Target, a PH domain-containing protein from Rhodobacterales: MEKFNFIVDVMNNGPIERMESFVHEEFLFFKEYGMQDRGEWLSEIRELVEGDWQFKEPNLVAENEDVLVFNHIVLDDGQKFRVTAVNFSKDGQTWRLSTHRTLIKD

Starting binder, a nanobody (VHH): QVQLVESGGGLVQVGGSLRLSCVVSGSVFSKNIMGWYRQAPGKRREMVADIISAGIAQYAGSVKGRFTISRDNAKKTSYLQMNNVKPEDTGVYYCRLLSKEFYWGQGTQVTVSS

Modelled complex:
């Protein structure tokens, strides 16, 4: 739960510098519409952290030395999605991230 | 209420150029990510480019060197300059805004003809 609580706190309250050293040099983020490397991802995450981003209903699914899985709610054109984030670690740093979304009906 | 309106789509010849615009109306936080996505018939929607408020841009590999995204923060507008267009660039182009939520435009058709 330590990584989960840390990530949620940084993303909600910043500053992003708290997290940068925990992001592996080989980091890749696989998302529905494409892929980002470390620099690309951190640039956009900084924008969100310094903006008005807040996790909605963050919920831990699993956490150990190698993996962190959690989900949260996203609004997309007024529709709710449950987004599941799957993180893998390498050398104690976040190494791979993928997100997958499911529409929440009703 | 946040609304995104695209303009500038239409017919363009292979190798030609076209410029798309997206105007955001309504109240949005100044730090946000504006982007362009496209969808061809029978295919999934894909990212083309996005840009943060500071002007740092990212591109899909298929459009690097040919397309340029830019934004005018005072006008709450993003632009997609499409140069050297190819038949595979044909599709509906959607603008997107990401801040605390995702917002989409209704789309503008781009058709690349020989």
């Amino acid at each position: 739960m330590e990584k989960f609580n840390f990530i949620v706190d940084v993303m909600n309250n910043g500053p992003i510098e708290r997290m940068e050293s925990f992001v592996h040099e080989e980091f890749l983020f696989f998302k529905e519409y494409g892929m980002q490397d470390r620099g690309e991802w951190l640039s956009e995450i900084r924008e969100l952290v310094e903006g008005d981003w807040q996790f909605k209903e963050p919920n831990l699914v699993a956490e150990n030395e190698d993996v962190l899985v959690f989900n949260h709610i996203v609004l997309d054109d007024g529709q709710k999605f449950r987004v599941t984030a799957v993180n893998f670690s390498k050398d104690g740093q976040t190494w791979r991230l993928s997100t997958h979304r499911t529409l929440i009906k009703d | 209420q946040v609304q995104l309106v695209e303009s500038g789509g239409g017919l363009v010849q292979v190798g030609g150029s076209l410029r798309l615009s997206c105007v955001v109306s309504g109240s949005v936080f100044s730090k946000n990510i504006m982007g362009w996505y496209r969808q061809a018939p029978g295919k999934r929607r894909e990212m083309v480019a996005d840009i943060i408020s500071a002007g740092i841009a990212q591109y899909a590999g298929s459009v690097k060197g040919r397309f340029t995204i830019s934004r005018d923060n005072a006008k709450k507008t993003s632009y997609l300059q499409m140069n050297n267009v190819k038949p595979e660039d044909t599709g509906v182009y959607y603008c997107r805004l990401l801040s605390k939520e995702f917002y989409w435009g209704q789309g503008t058709q781009v058709t690349v003809s020989s």

The target site combined an acidic helical surface (E40, S43, E44, E47, L48, E50), strand residues (V74, L75, D76, R101) and loops (Y33, G51, D52, W53, K56, D77). All structures and binding outcomes were computed, and none was measured. Nanobody numbering is sequential. Each variant was made from, and compared with, the best design so far, called the reference.

## Variant 1

The binder swaps were I33->Y/D50->I. I33 in CDR1 lay against target E44, E47 and L48, while D50 in CDR2 sat near the like-charged target E44. Edited this way, the binder was predicted to bind far less strongly. No reliable complex emerged, so any relief of charge repulsion may have been outweighed by crowding from tyrosine.

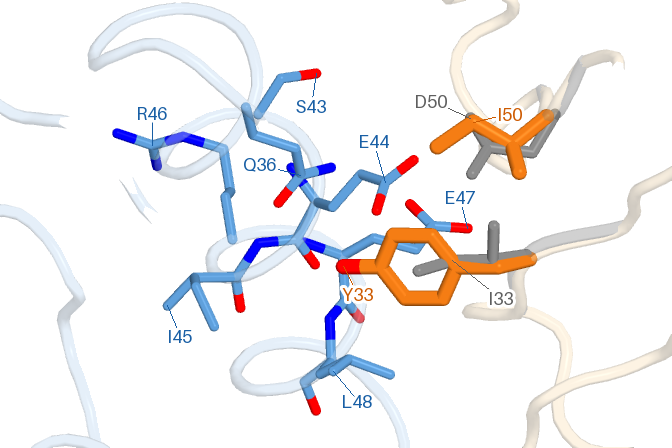
I33->Y/D50->I overlaid on the reference pose near target E44, E47 and L48, with old side chains gray, new ones orange and target residues blue. Each close-up shows one of several predicted models, with close polar atoms joined by dashes; only those that persist from model to model count as bonds in the text.

## Variant 2

Y103->R replaced a CDR3 residue that grazed target D77. Versus the reference, this variant was probably the stronger binder. Arginine only brushed target D77 and G78, but its positive charge may have suited the acidic surroundings. This became the reference.

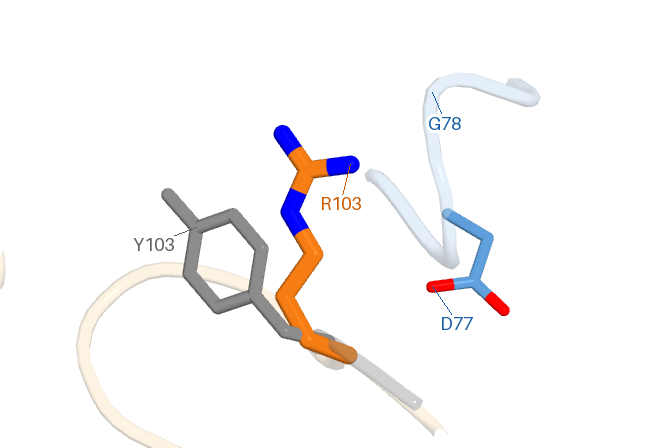
Y103->R beside target D77 and G78.

## Variant 3

I52->G/R103->T changed a CDR2 residue resting on target E47 and the arginine skirting target D77 and G78. As a result, predicted affinity fell sharply. The binder could not be placed confidently, perhaps because it had lost both a packing side chain and a positive charge.

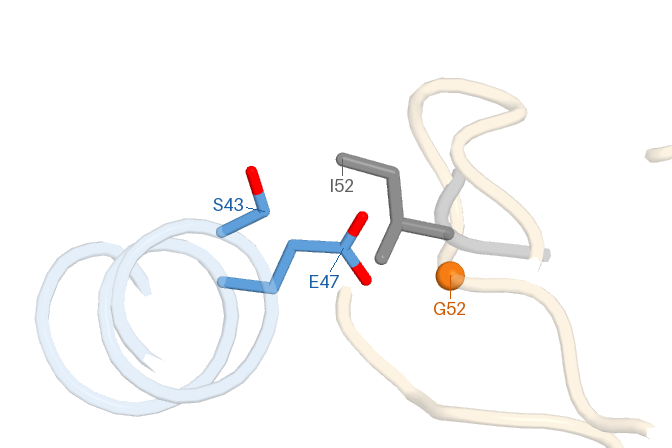
I52->G near target S43 and E47.

## Variant 4

In I52->Y/S53->T/L98->G, the original I52 contacted target E47, S53 hydrogen-bonded to it through backbone and side chain, and L98 in CDR3 met target L48. With these swaps, the binder was expected to bind much less strongly. Its pose was uncertain. Crowding around target E47 and loss of the leucine contact were both plausible causes.

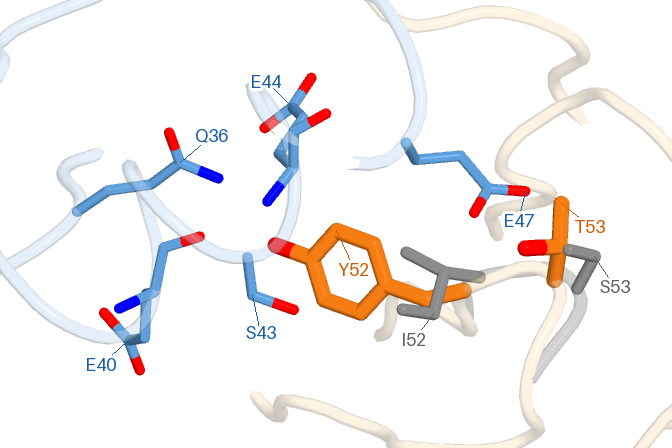
I52->Y/S53->T overlaid on the reference pose near target S43, E44 and E47.

## Variant 5

N32->S/S99->D altered CDR1 N32, whose backbone hydrogen-bonded to target E47, and CDR3 S99, which lightly touched target L48, D52 and W53. Against the reference, this was probably a far weaker binder. No dependable pose was found. An aspartate near target D52 could have been repelled, though neither swap was tested alone.

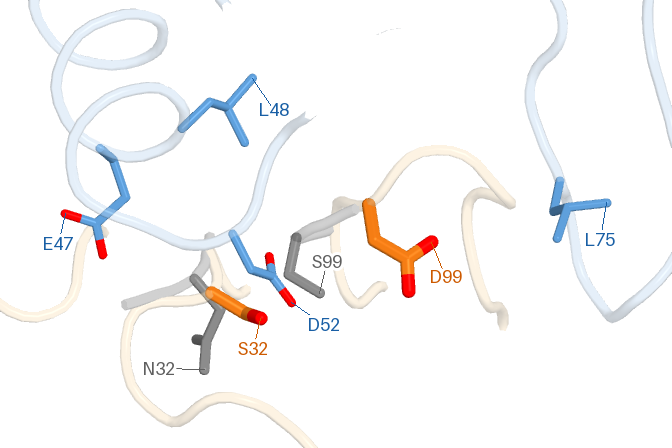
N32->S/S99->D overlaid on the reference pose near target E47, L48 and D52.

## Variant 6

S30->D/I52->R paired a CDR1 position lacking steady target contact with the isoleucine against target E47. Following these swaps, computed affinity dropped steeply. The complex was poorly defined, leaving open whether the added acid or the longer arginine was responsible.

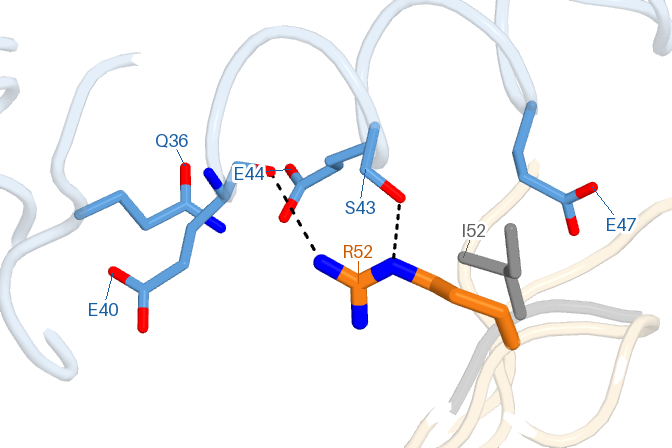
I52->R near target S43, E44 and E47.

## Variant 7

I52->R was made alone, again replacing the isoleucine against target E47. So edited, the binder was predicted to bind about as strongly, and the reference was retained. Arginine hydrogen-bonded to target S43 and lay along E44 and E47. Binder R96 gained a salt bridge to target D76 but approached the like-charged target R101, and binder L98 lost its packing with target L48. These changes may have balanced out. The comparison implicated S30->D in variant 6, possibly through repulsion from the acidic site.

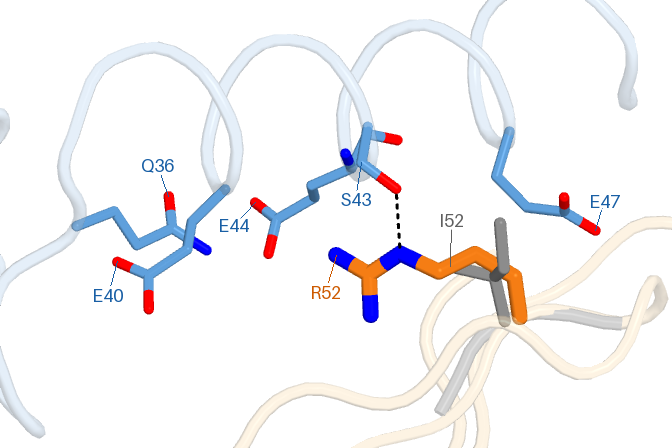
I52->R with target E40, S43, E44 and E47.

## Variant 8

I33->Y alone replaced the side chain lying against target E44, E47 and L48. Relative to the reference, the variant was probably much the weaker binder. It yielded no reliable pose, suggesting too little room for an aromatic ring. This swap could have accounted for variant 1 by itself, leaving D50->I unresolved.

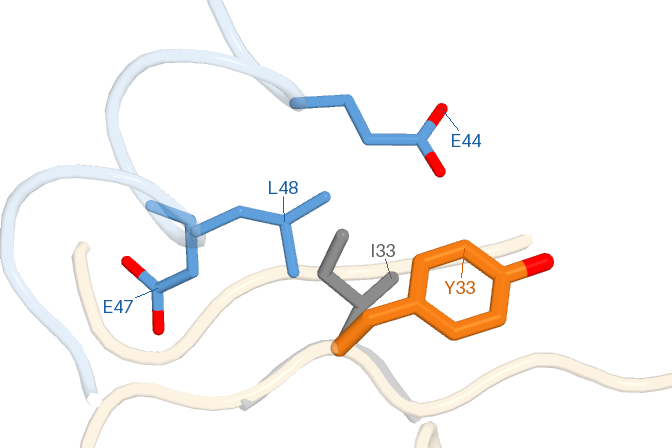
I33->Y overlaid on the reference pose near target E44, E47 and L48.

## Variant 9

I52->R/A54->G/R103->Y changed the isoleucine against target E47, a CDR2 alanine without steady contact, and the arginine brushing target D77 and G78. As a result, predicted affinity increased. R52 hydrogen-bonded to target S43 and kept the E47 contact, G54 stayed clear of the target, and the restored Y103 grazed target D77. Some contacts elsewhere were lost, so the interface did not readily explain the gain. Glycine may have helped CDR2 accommodate arginine, but was not tested alone. This became the reference.

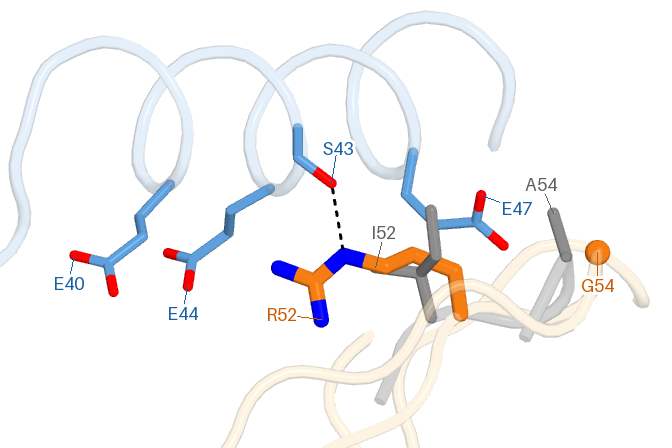
I52->R/A54->G near target S43, E44 and E47.

## Variant 10

F29->V/S99->G replaced a CDR1 ring lying over target G51 and D52 and the serine skimming target L48, D52 and W53. With both swaps, the binder was expected to bind more strongly. V29 kept the target D52 contact, and G99 remained marginal. Binder F102 now met target W53, and binder R96 formed a salt bridge with target D76, despite nearing target R101. Binder L98 and W104 lost some contact. The smaller residues may together have let the loops settle differently, and the variant became the reference.

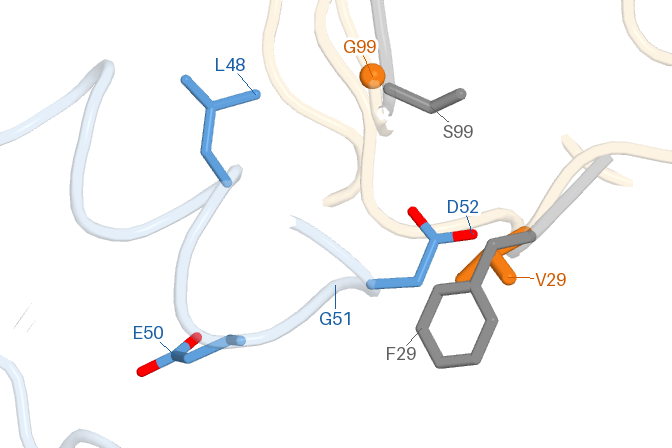
F29->V/S99->G near target L48, G51 and D52.

## Variant 11

E101->G removed a CDR3 side chain that rested on target L75. Versus the reference, this was probably a far weaker binder. No convincing complex formed in the model. Glycine may have both sacrificed packing and loosened the backbone next to binder F102, which paired with the target strand.

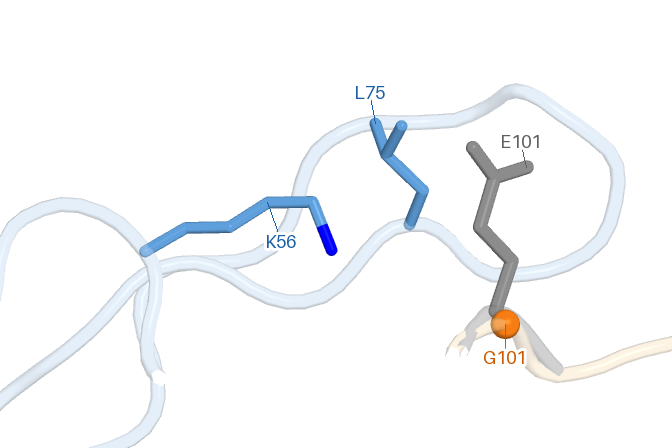
E101->G overlaid on the reference pose near target K56 and L75.

## Variant 12

K31->I/Q58->Y changed CDR1 K31, which contacted target E47, E50 and G51 and formed a salt bridge with E50, and CDR2 Q58, which lay against target E40. As a consequence, computed affinity decreased. Y58 hydrogen-bonded to the backbone of target G39 and touched E40 and S43, but I31 made no steady contact. Binder N32 and K100 also lost backbone hydrogen bonds. Losing the lysine's charge pairing probably outweighed the tyrosine's gains.

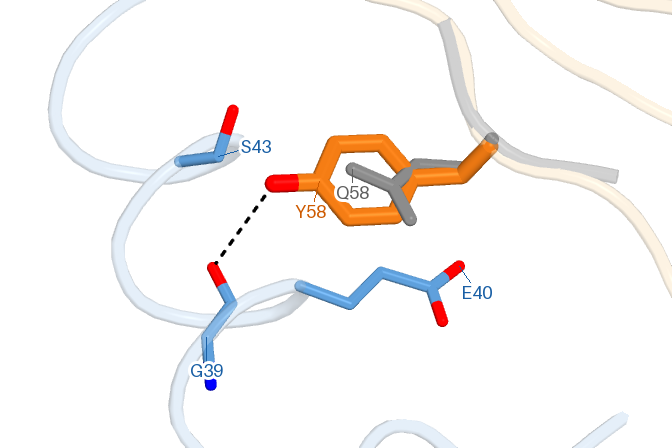
Q58->Y beside target G39, E40 and S43.

## Variant 13

R52->N/I56->T replaced the arginine that hydrogen-bonded to target S43 and contacted E47, plus a CDR2 isoleucine grazing target S43. Edited this way, the binder was predicted to bind about equally well, and the reference stood. N52 retained only the target E47 contact, while T56 remained peripheral. The hydrogen bond therefore appeared dispensable.

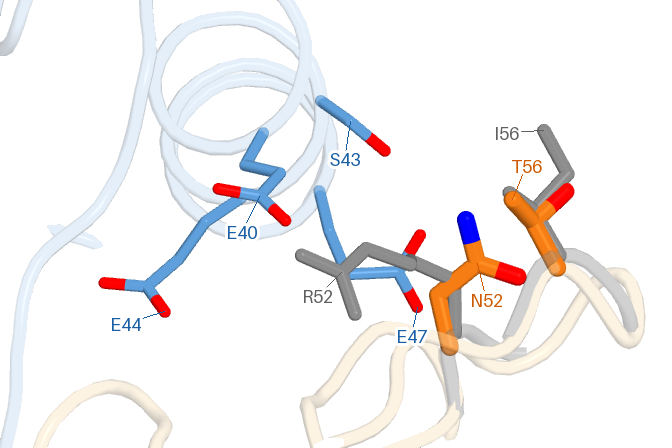
R52->N/I56->T near target S43 and E47.

## Variant 14

K31->R/R52->L altered the lysine paired with target E50 and the arginine bonded to target S43. Compared with the reference, this variant was probably the weaker binder. R31 formed salt bridges with target E47 and E50, and L52 lay against target S43, E44 and E47 without hydrogen bonding. The contacts did not clearly explain the decline, although leucine may have suited this polar surface poorly.

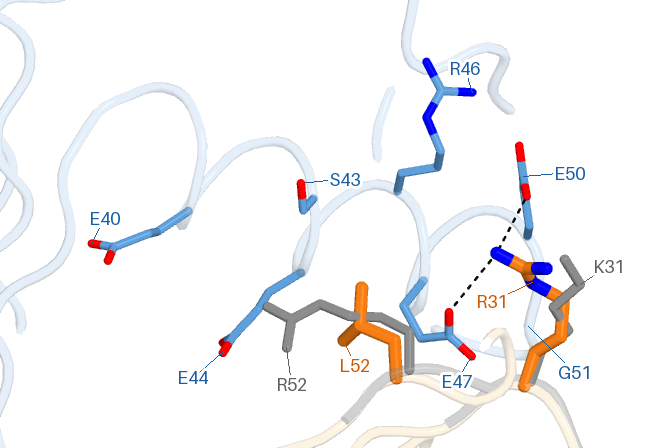
K31->R/R52->L with target S43, E44, E47 and E50.

## Variant 15

F102->Y/Y103->E changed adjacent CDR3 residues. F102 contacted target W53, V74 and D76 and made backbone hydrogen bonds with target L75 and D77, whereas Y103 brushed target D76 and D77. As a result, predicted affinity decreased greatly. Y102 preserved the phenylalanine's contacts, but E103 brought negative charge close to target D77. Repulsion was the likelier cause, although a cost from the added hydroxyl could not be excluded.

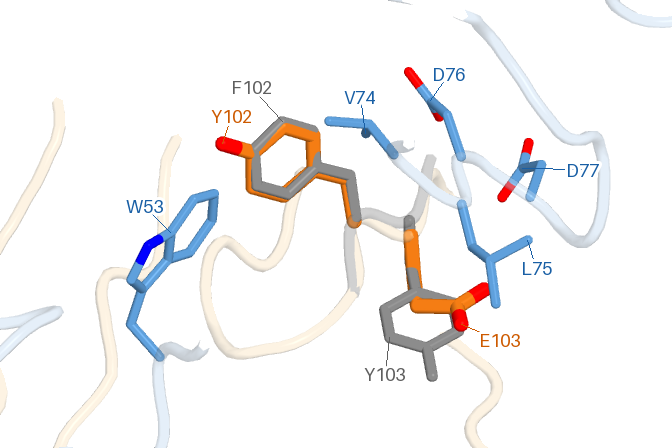
F102->Y/Y103->E beside target W53, V74, D76 and D77.

## Variant 16

G99->P/E101->Y replaced the glycine near target L48, D52 and W53 and the glutamate against target L75. With these swaps, the binder was expected to bind far less strongly. Its placement was unreliable. Proline's rigidity or tyrosine's bulk may have disturbed the approach of CDR3 to the strand.

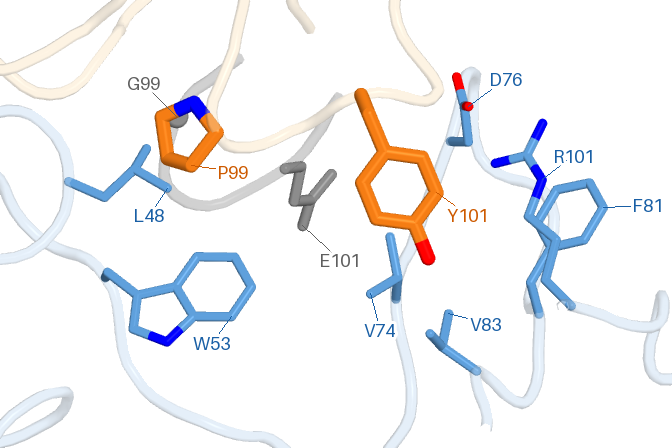
G99->P/E101->Y overlaid on the reference pose near target L48, W53 and V74.

## Variant 17

I33->R/R52->N changed the isoleucine against target E44, E47 and L48 and the arginine at target S43 and E47. Versus the reference, this was probably a much weaker binder. The model gave no trustworthy pose. Since N52 had been tolerated in variant 13, R33 was the likelier cause, perhaps too long to fit despite its complementary charge.

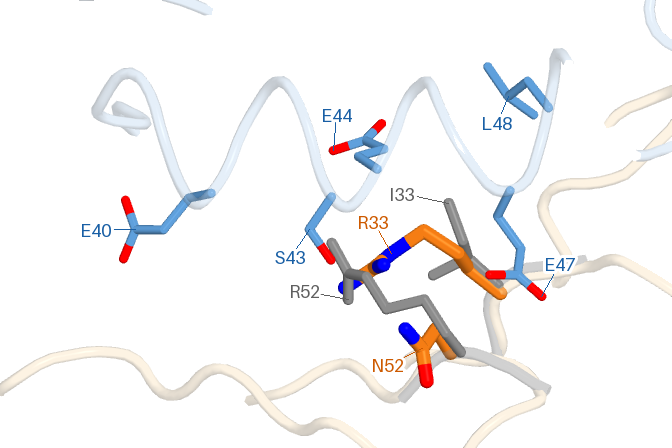
I33->R/R52->N near target E44, E47 and L48.

## Variant 18

K31->Y/S53->Y/Y103->W replaced the lysine paired with target E50, the serine hydrogen-bonded to target E47 and the tyrosine skirting target D76 and D77. Following these swaps, computed affinity fell sharply. W103 lay against target D77 and G78, but Y31 had no steady contact and Y53 kept only its backbone bond to target E47. Binder N32 and K100 lost backbone hydrogen bonds too. The added aromatic contact apparently could not replace these polar interactions.

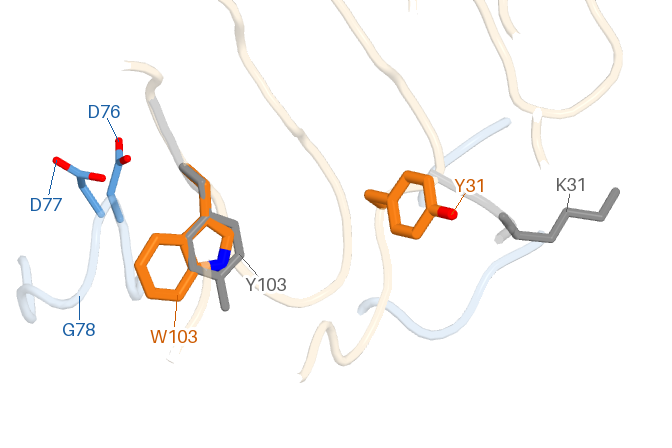
K31->Y/Y103->W, with the earlier binder overlaid on the new pose and target D76, D77 and G78 drawn.

## Variant 19

L98->A/G99->F altered CDR3 residues in light contact with the target, L98 with E44 and L48, and G99 with L48, D52 and W53. So edited, the binder was predicted to bind less strongly. Both new residues remained marginal. Binder W104 regained a hydrogen bond to target D76, but binder R96 lost its salt bridge there, and binder K100 its backbone bond to target D52. The redistributed bulk may have shifted the loop.

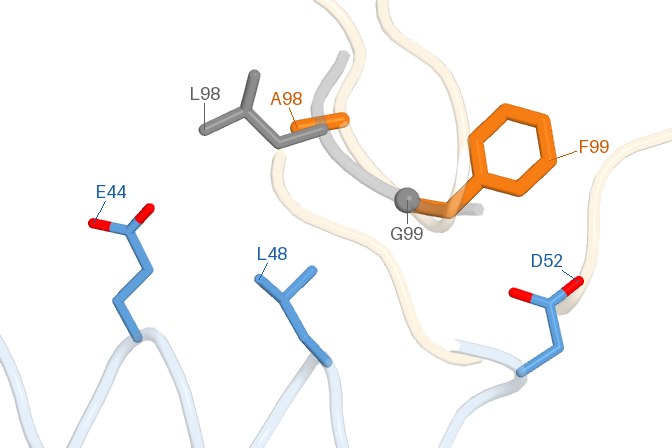
L98->A/G99->F near target E44, L48 and D52.

## Final design and target preferences

Variant 10 was the best overall, differing from the start by F29->V/I52->R/A54->G/S99->G. It had a confidently modelled interface and was predicted to bind far more strongly than the starting nanobody.

Final sequence: QVQLVESGGGLVQVGGSLRLSCVVSGSVVSKNIMGWYRQAPGKRREMVADIRSGGIAQYAGSVKGRFTISRDNAKKTSYLQMNNVKPEDTGVYYCRLLGKEFYWGQGTQVTVSS

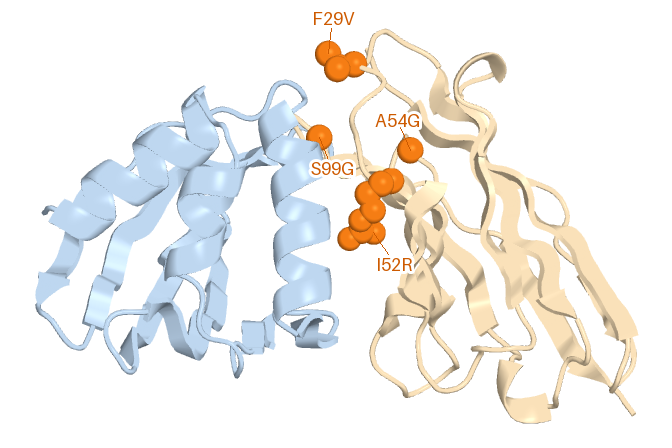
The whole final complex, with the target pale blue, the binder pale orange and side chains differing from the start as orange spheres.

Along the acidic helix, the predictions favored binder K31 paired with target E50, a compact hydrophobic I33 against target E44, E47 and L48, and hydrogen bonds from binder N32 and S53 to target E47. Binder position 52 accepted isoleucine, arginine or asparagine. At the strand, they favored keeping binder E101 against target L75 and an aromatic F102 with its backbone pairing, supported by R96 at target D76. Framework Y37, R45 and W104 contacted target Y33 but were never varied. Smaller residues at binder positions 29, 54 and 99 were favored, though only in combinations.

The predictions argued against long or bulky residues at binder position 33 and glycine at 101. Less directly, they disfavored uncharged replacements at 31 and added acids at 30, 99 or 103, near an already acidic target surface.